Q: The target is a Sel1 repeat family protein from Pseudomonas: MRVAEWLLDSPRLSESHNAKHLAGRLLKQPAREGVVAAQSRLGQLMCRECGNARDRRIGQDLLRQAARAGDHRAQVELGLLED

The starting binder is a nanobody, numbered sequentially along its chain: QVQLVESGGGLVQAGDSLRLSCAASGRTFSIHAMAWFRQAPGKEREFVAAIKESNGNTYYADSVRGRFTISKDNAKNTVNLRMNSLKSEDTAIYYCAALLREPGGSNGDYFFKYYWGQGTQVTVSS

Predicted complex (target, then binder):
């Protein structure tokens, strides 16, 4: 979590394609383990950086998990993305 | 493609109000939502507010709820952000964003893509 947060929150790295890919890889295991912050950040990343419907669906499912656990940022993003 | 042009930024004092505007042109019929994000020095670009095109529902970050109001002018494809009770913590570059629905995959599948404006600086002095 801390390295992924640093990659996404650093002004030098936050817009780097490679930093976003690395952050996504680092967030997968915590998200599988049910860490709500990881589900929220990975879900947001997949929905924003996807180029296909599969990644959108995976990202939205992660956001649903985080939103049910009370993550406000995930609730907002999910509300925007769902019809 | 869609083009977004922000305006209304500037230098204000804490407690002041400011209104940002964003005009959209191009593929505006594909817009799913309009939003504002901001980026302060040393921080990641963060969500501020959004308004959904289909139903007008609004969404706010906790840090701005009750102080900021997003609204849209449907006739002009313009979204506005009214910022009241400004604090030094609100100092940032504010980016207009449009969330478009893009066709992707087979069988009517789709995905979303953000398009960004150039940003407008808001500076709040104490």
């Amino acid at each position: 979590m801390r390295v992924a947060e640093w990659l996404l929150d650093s002004p030098r790295l936050s817009e780097s394609h490679n930093a976003k890919h690395l952050a996504g890889r680092l967030l997968k295991q915590p998200a599988r383990e049910g860490v709500v912050a990881a589900q929220s950040r990975l879900g947001q990343l997949m929905c924003r950086e996807c180029g296909n419907a599969r990644d959108r669906r995976i990202g939205q499912d992660l956001l649903r998990q985080a939103a049910r656990a009370g993550d406000h940022r995930a609730q907002v993003e999910l509300g925007l993305l769902e019809d | 493609q869609v083009q977004l042009v922000e305006s209304g930024g500037g230098l204000v004092q804490a407690g002041d109000s400011l209104r940002l505007s964003c005009a959209a042109s191009g593929r505006t019929f594909s817009i799913h939502a309009m939003a504002w994000f901001r980026q302060a020095p040393g921080k990641e670009r963060e969500f501020v507010a959004a308004i959904k095109e289909s139903n007008g529902n609004t969404y706010y970050a906790d840090s701005v709820r009750g102080r900021f109001t997003i609204s849209k002018d449907n006739a002009k494809n313009t979204v506005n952000l009214r910022m009241n009770s400004l604090k030094s913590e609100d100092t940032a570059i504010y980016y207009c964003a449009a969330l478009l629905r893009e066709p992707g995959g087979s069988n009517g599948d789709y995905f979303f893509k953000y398009y960004w404006g150039q940003g407008t600086q808001v500076t709040v002095s104490s």

A: Every structure and binding outcome discussed here is computed rather than measured.

Q: Would D109T with F112A, in the binder's CDR3, change binding?

A: Yes, it is predicted to weaken. In the parent, meaning the best design so far, D109 forms a salt bridge with target R57, and F112 rests against target R56 and L81. The variant has no reliable pose, plausibly because it loses both a charge and a ring.

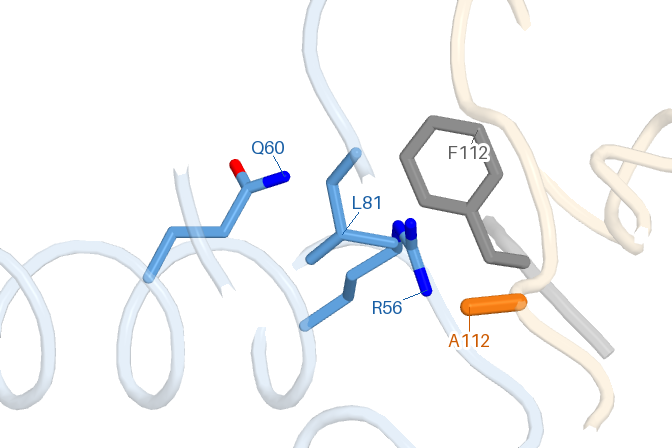
F112A near target R56, Q60 and L81, with the old side chain gray, the new one orange and target residues blue. Only one of the repeated predictions is pictured each time, with dashes for its possible hydrogen bonds; the text follows the consensus of the predictions, so the two can differ.

Q: What is the expected effect of L99N with Y114F, also in CDR3?

A: Diminished binding is expected. L99 grazes target L80 and L81, while Y114 lies against target R48 and hydrogen-bonds to E77. The variant's placement is uncertain; either polarity beside the leucines or the missing hydroxyl could be responsible.

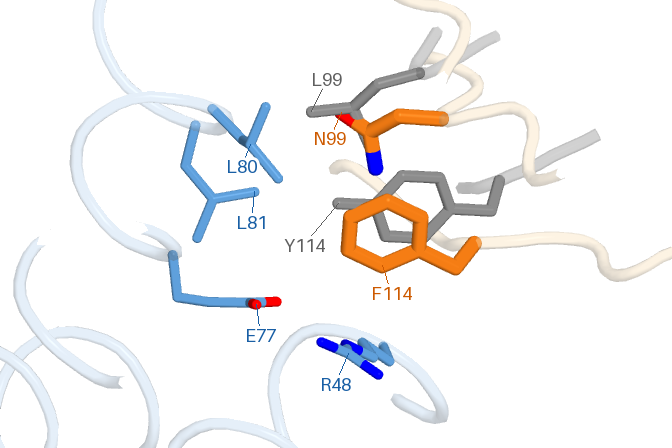
L99N and Y114F with target R48, E77, L80 and L81.

Q: Would Y110F with F112W, in CDR3, strengthen the grip?

A: Yes, the modelled grip strengthens, and this becomes the parent. F110 keeps the packing and backbone hydrogen bond to target R56. W112 still touches target R56 and L81 and adds a hydrogen bond to Q60, which an indole can donate and a phenyl ring cannot. Elsewhere, binder D109 gains a salt bridge to target R56, binder H32 bonds to the backbone of target L81, and binder A33 meets target L80. Neither mutation can be credited alone.

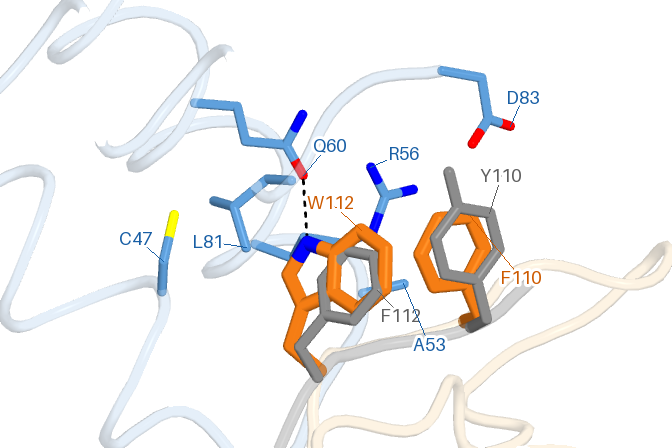
Y110F and F112W with target residues including R56, Q60 and L81.

Q: Up, down or flat: binding after Y59E, in CDR2?

A: Far down, in the prediction. Y59 covers target G79 and L80 and hydrogen-bonds to the G79 backbone. Glutamate yields no dependable pose, perhaps because its charge suits this uncharged patch poorly.

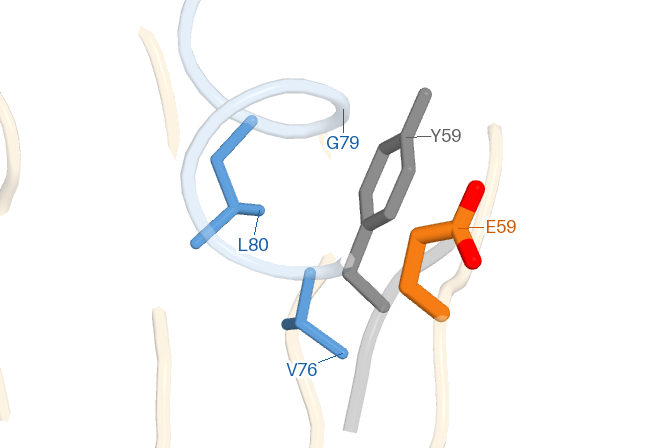
Y59E with target V76, G79 and L80.

Q: How would binding shift with G104P, in CDR3?

A: It would likely weaken greatly, with no clear pose predicted. G104 only brushes target A53, so contacts do not explain this. Proline may forbid a loop shape that glycine allows.

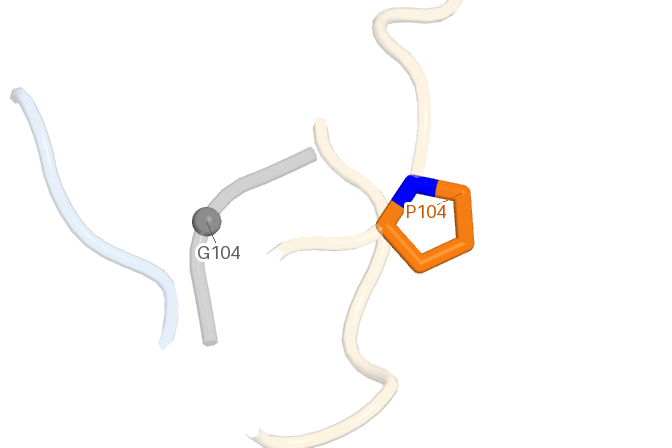
G104P, laid onto the parent's pose.

Q: Would the CDR3 pair F111M and W112Y bind any differently from the parent?

A: Yes, much more weakly, as modelled. F111 lies on the target's C50, G51 and N52 loop, while W112 spans target R56, Q60 and L81. No convincing pose emerges; the replacements may fill these surfaces less well.

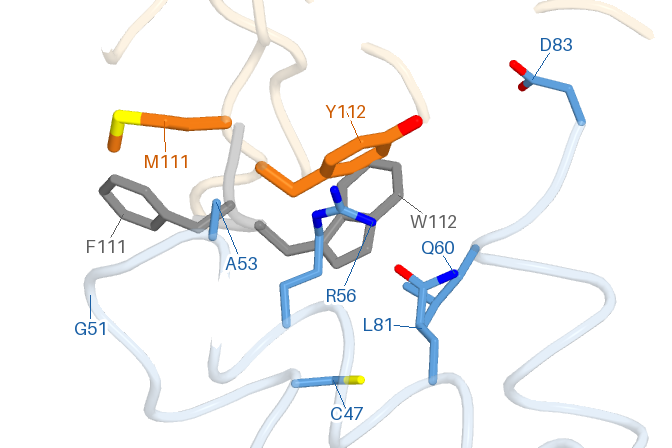
F111M and W112Y on the parent's pose, near target G51, R56, Q60 and L81.

Q: What should we expect from F110S?

A: Sharply diminished predicted binding, without a settled pose. Serine could still offer the backbone hydrogen bond to target R56, so losing the ring's packing on that arginine is the likelier cause.

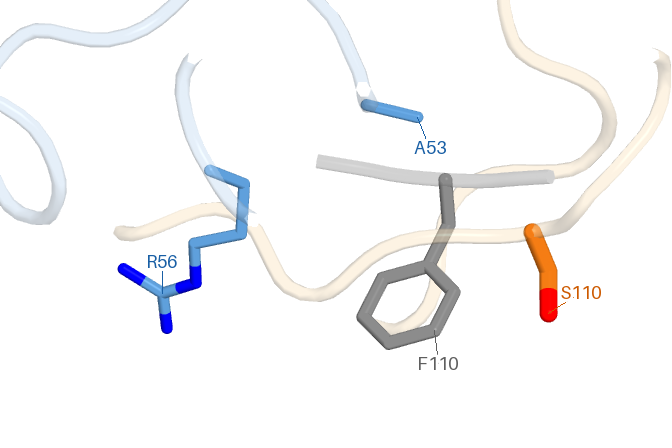
F110S with target A53 and R56.

Q: Would K52M in CDR2, with R101H in CDR3, tighten the grip?

A: No, the computed grip is far weaker. K52 hydrogen-bonds to the backbone of target G79 and E82, and binder R101 pairs with target D83. The variant cannot be placed reliably. Methionine cannot replace those bonds and histidine is mostly neutral, so either could matter.

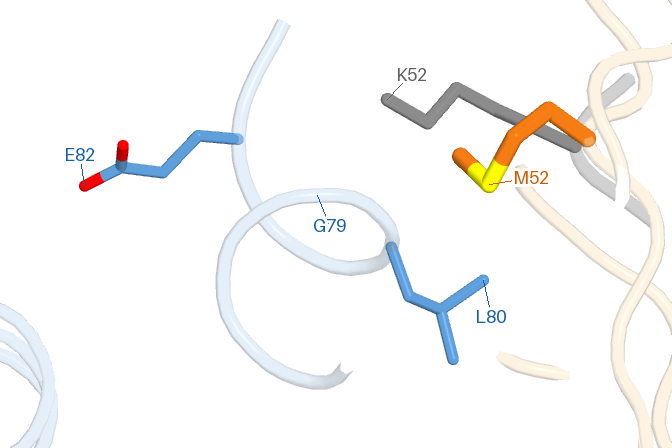
K52M on the parent's pose, with target G79, L80 and E82.

Q: Is binding up, down or flat after Y114P?

A: Steeply down, by prediction. In this parent, Y114 leans on target R48. Proline removes the aromatic surface and may distort the end of CDR3, and the pose becomes uncertain.

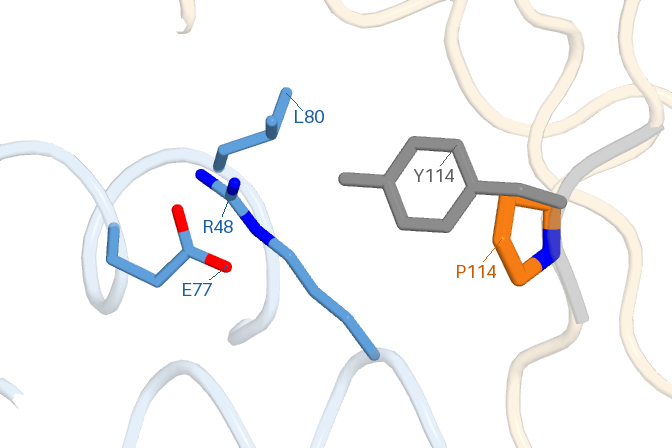
Y114P on the parent's pose, with target R48, E77 and L80.

Q: How would binding respond to L99I?

A: It is predicted to strengthen, and I99 is carried forward. Leucine only skims target L81 here, whereas isoleucine sits against both L80 and L81. Binder Y114 also recovers its hydrogen bond to target E77. Branching closer to the backbone seems to fit this hydrophobic helix end better.

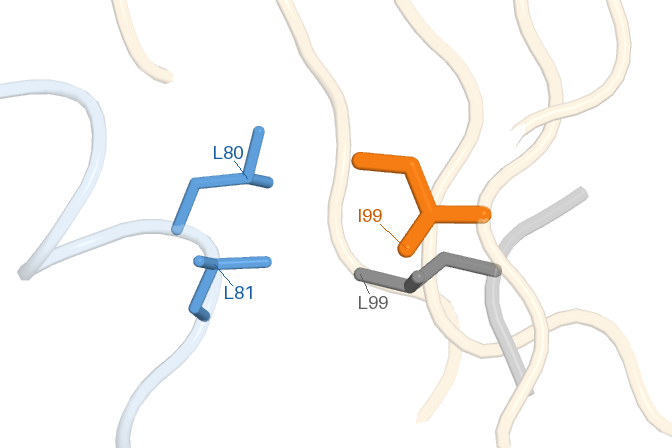
L99I with target L80 and L81.

Q: Would W112Y with Y114M alter binding?

A: Yes, it is modelled as much weaker, with no trustworthy pose. The parent's rings hydrogen-bond to target Q60 and E77 and lie against R56 and R48. Tyrosine may not match tryptophan's reach, and methionine lacks both ring and hydroxyl.

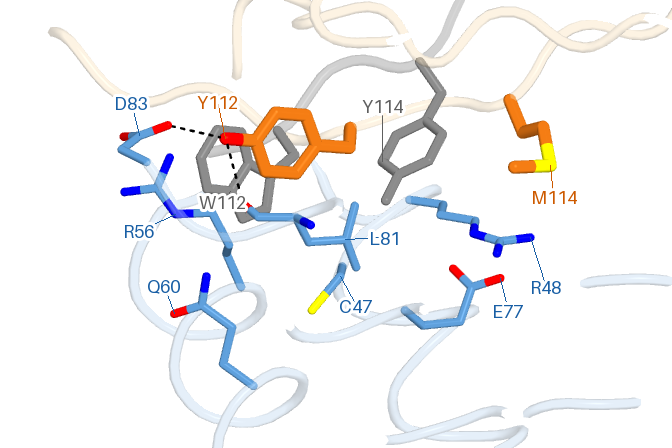
W112Y and Y114M near target R48, R56, Q60, E77 and L81.

Q: What effect is expected from F110P?

A: A large expected loss of binding. The packing and backbone hydrogen bond to target R56 disappear, leaving only a glancing contact with Q60. Binder D109 loses its salt bridges to target R56 and R57, and binder W112 its bond to Q60. Proline, rigid and lacking a backbone NH, probably disturbs this whole stretch.

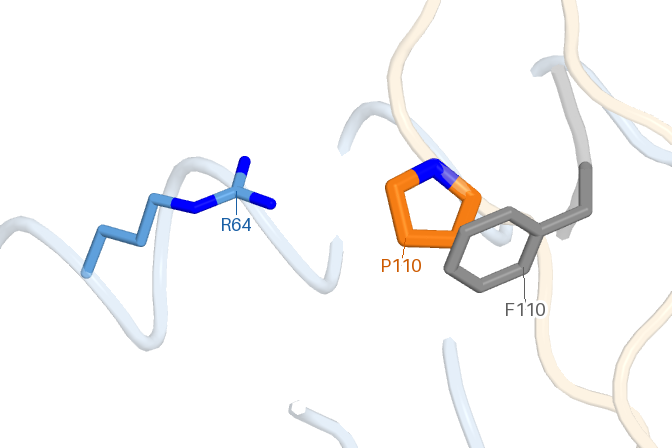
F110P with target R64, the parent laid onto the variant's pose.

Q: Would R101F with F111E strengthen the hold?

A: No, the predicted hold weakens greatly, and the pose is unresolved. Phenylalanine cannot keep the salt bridge to target D83, and glutamate replaces the ring on target C50, G51 and N52 with a charge. Their effects cannot be separated.

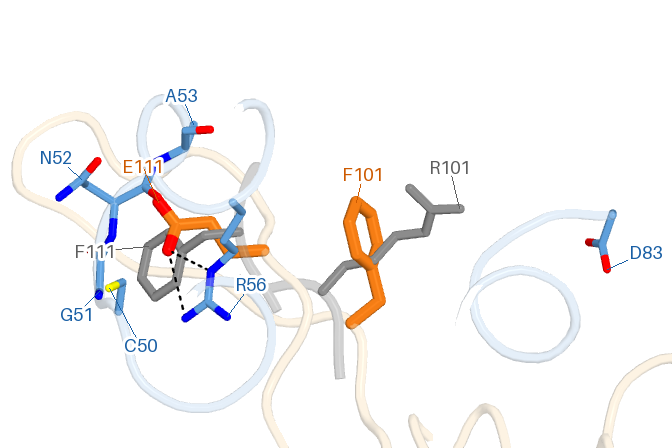
R101F and F111E near target C50, G51, N52 and D83.

Q: Up, down or flat with Y59V?

A: Far down, as computed, with no secure pose. Valine is hydrophobic but short, and cannot make tyrosine's hydrogen bond to target G79. Together with Y59E, this suggests that the ring's reach over G79 and L80, its hydroxyl, or both matter.

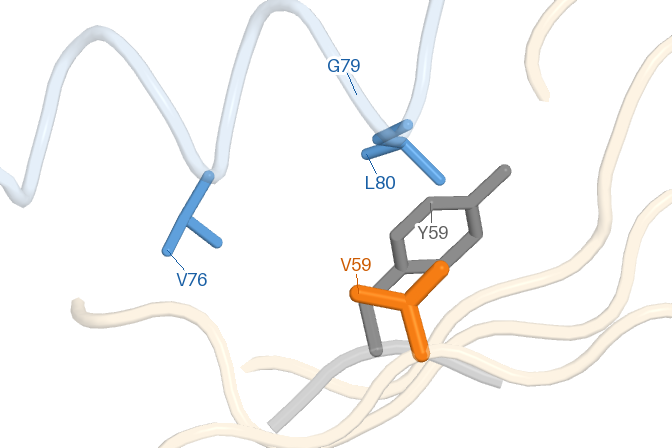
Y59V with target V76, G79 and L80.

Q: How would binding shift with F111Y?

A: It would probably not shift, by prediction, so the parent keeps F111. Tyrosine covers target C50, G51 and N52 just as phenylalanine does, and its hydroxyl apparently adds little.

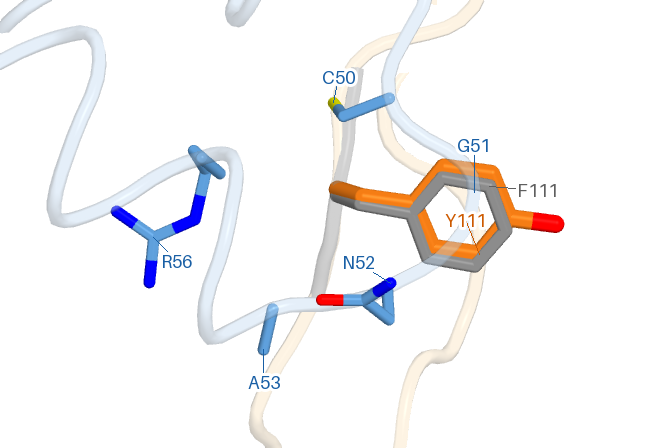
F111Y with target C50, G51, N52, A53 and R56.

Q: Would K52W with I99H make any difference?

A: Yes, predicted binding is far weaker, with no well-defined pose. Bulky tryptophan is unlikely to reproduce lysine's bonds to the backbone of target G79 and E82, and histidine brings polarity where isoleucine meets target L80 and L81. Either may contribute.

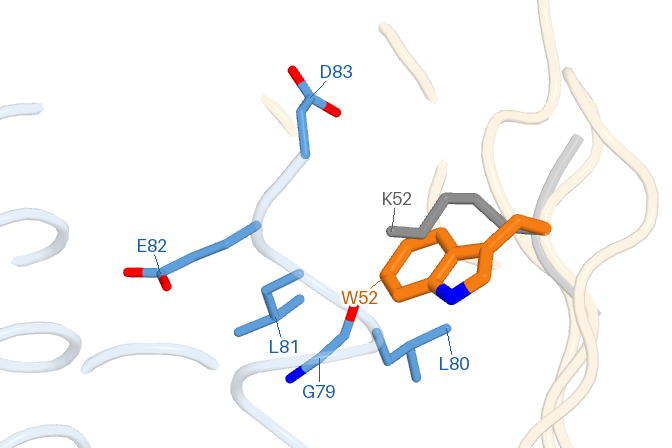
K52W on the parent's pose, with target G79 through D83.

Q: What is expected of I99L with F111Y?

A: It is expected to diminish binding. Y111 keeps the loop contacts, but L99 leaves target L80 and scarcely reaches L81. The links from binder Y114 to target E77 and from binder framework E44 to target R73 also go. Since F111Y alone is neutral, I99L is the likely cause.

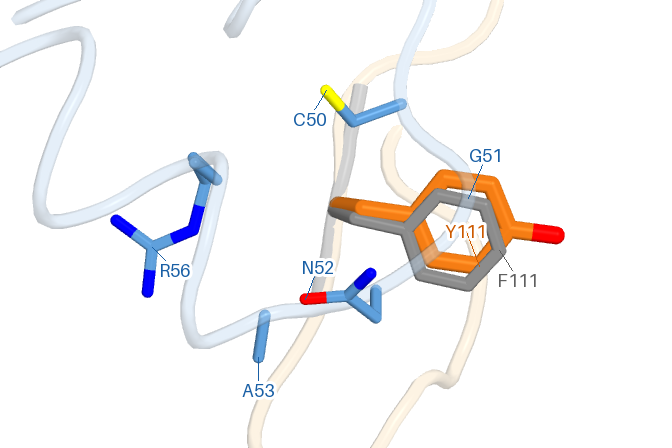
F111Y with target C50 through A53 and R56.

Q: Would F110Y with Y114M improve the grip?

A: No, the modelled grip weakens greatly, and the placement is unreliable. Tyrosine at 110 engages target R56 in the starting design, so suspicion falls more on losing Y114's contacts with target R48 and E77, though no variant isolates Y114M.

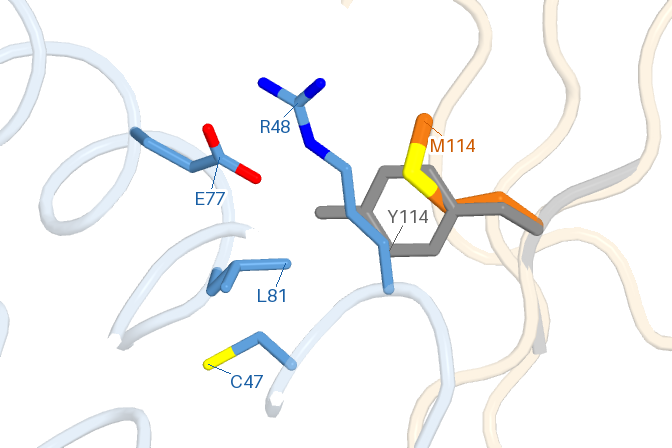
Y114M on the parent's pose, with target C47, R48, E77 and L81.

Q: Does binding go up, down or stay flat after S54V, in CDR2?

A: Up, in the prediction, and V54 is kept. Serine has no consistent target contact, and valine just brushes target D83. Binder F47 gains packing on target L80 as binder A33 and A50 lose it, and binder R101 gives up its salt bridge to D83. These contacts do not clearly explain the gain.

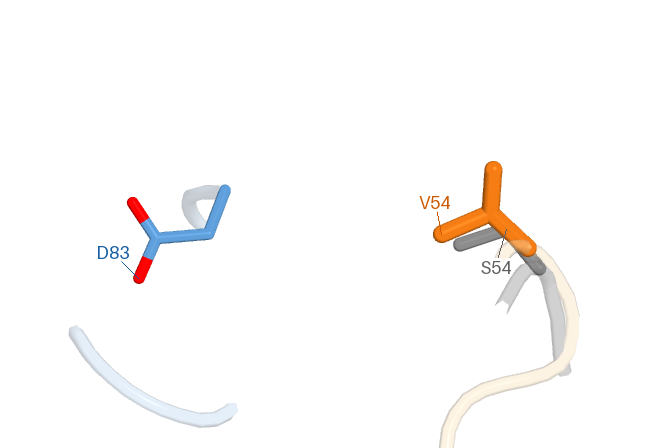
S54V with target D83.

Q: Which design comes out best overall?

A: The one carrying S54V, L99I, Y110F and F112W, predicted to bind far better than the start, with a confidently modelled interface: QVQLVESGGGLVQAGDSLRLSCAASGRTFSIHAMAWFRQAPGKEREFVAAIKEVNGNTYYADSVRGRFTISKDNAKNTVNLRMNSLKSEDTAIYYCAAILREPGGSNGDFFWKYYWGQGTQVTVSS

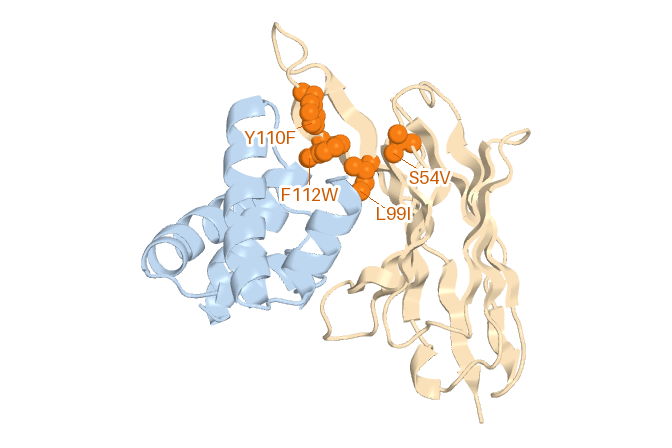
The final complex, target pale blue and binder pale orange, with side chains that differ from the start as orange spheres.

Q: What does this target want from a binder?

A: The predictions favor an aromatic CDR3: F110 on target R56, phenylalanine or tyrosine at 111 on the target's C50 to N52 loop, W112 reaching target Q60, and Y114 against target R48 and E77. Binder D109 supplies a negative charge for target R56 and R57.

Around target L80 and L81, they favor hydrophobic packing from binder I99 and framework F37 and F47, with binder H32 and K52 hydrogen-bonding to the nearby target backbone. They also prefer valine to serine at binder position 54, and tyrosine to glutamate or valine at 59, although Y59 is not among the final design's main contacts.

They disfavor proline at binder positions 104, 110 and 114, and variants that strip away the interface rings or put polar side chains at 99.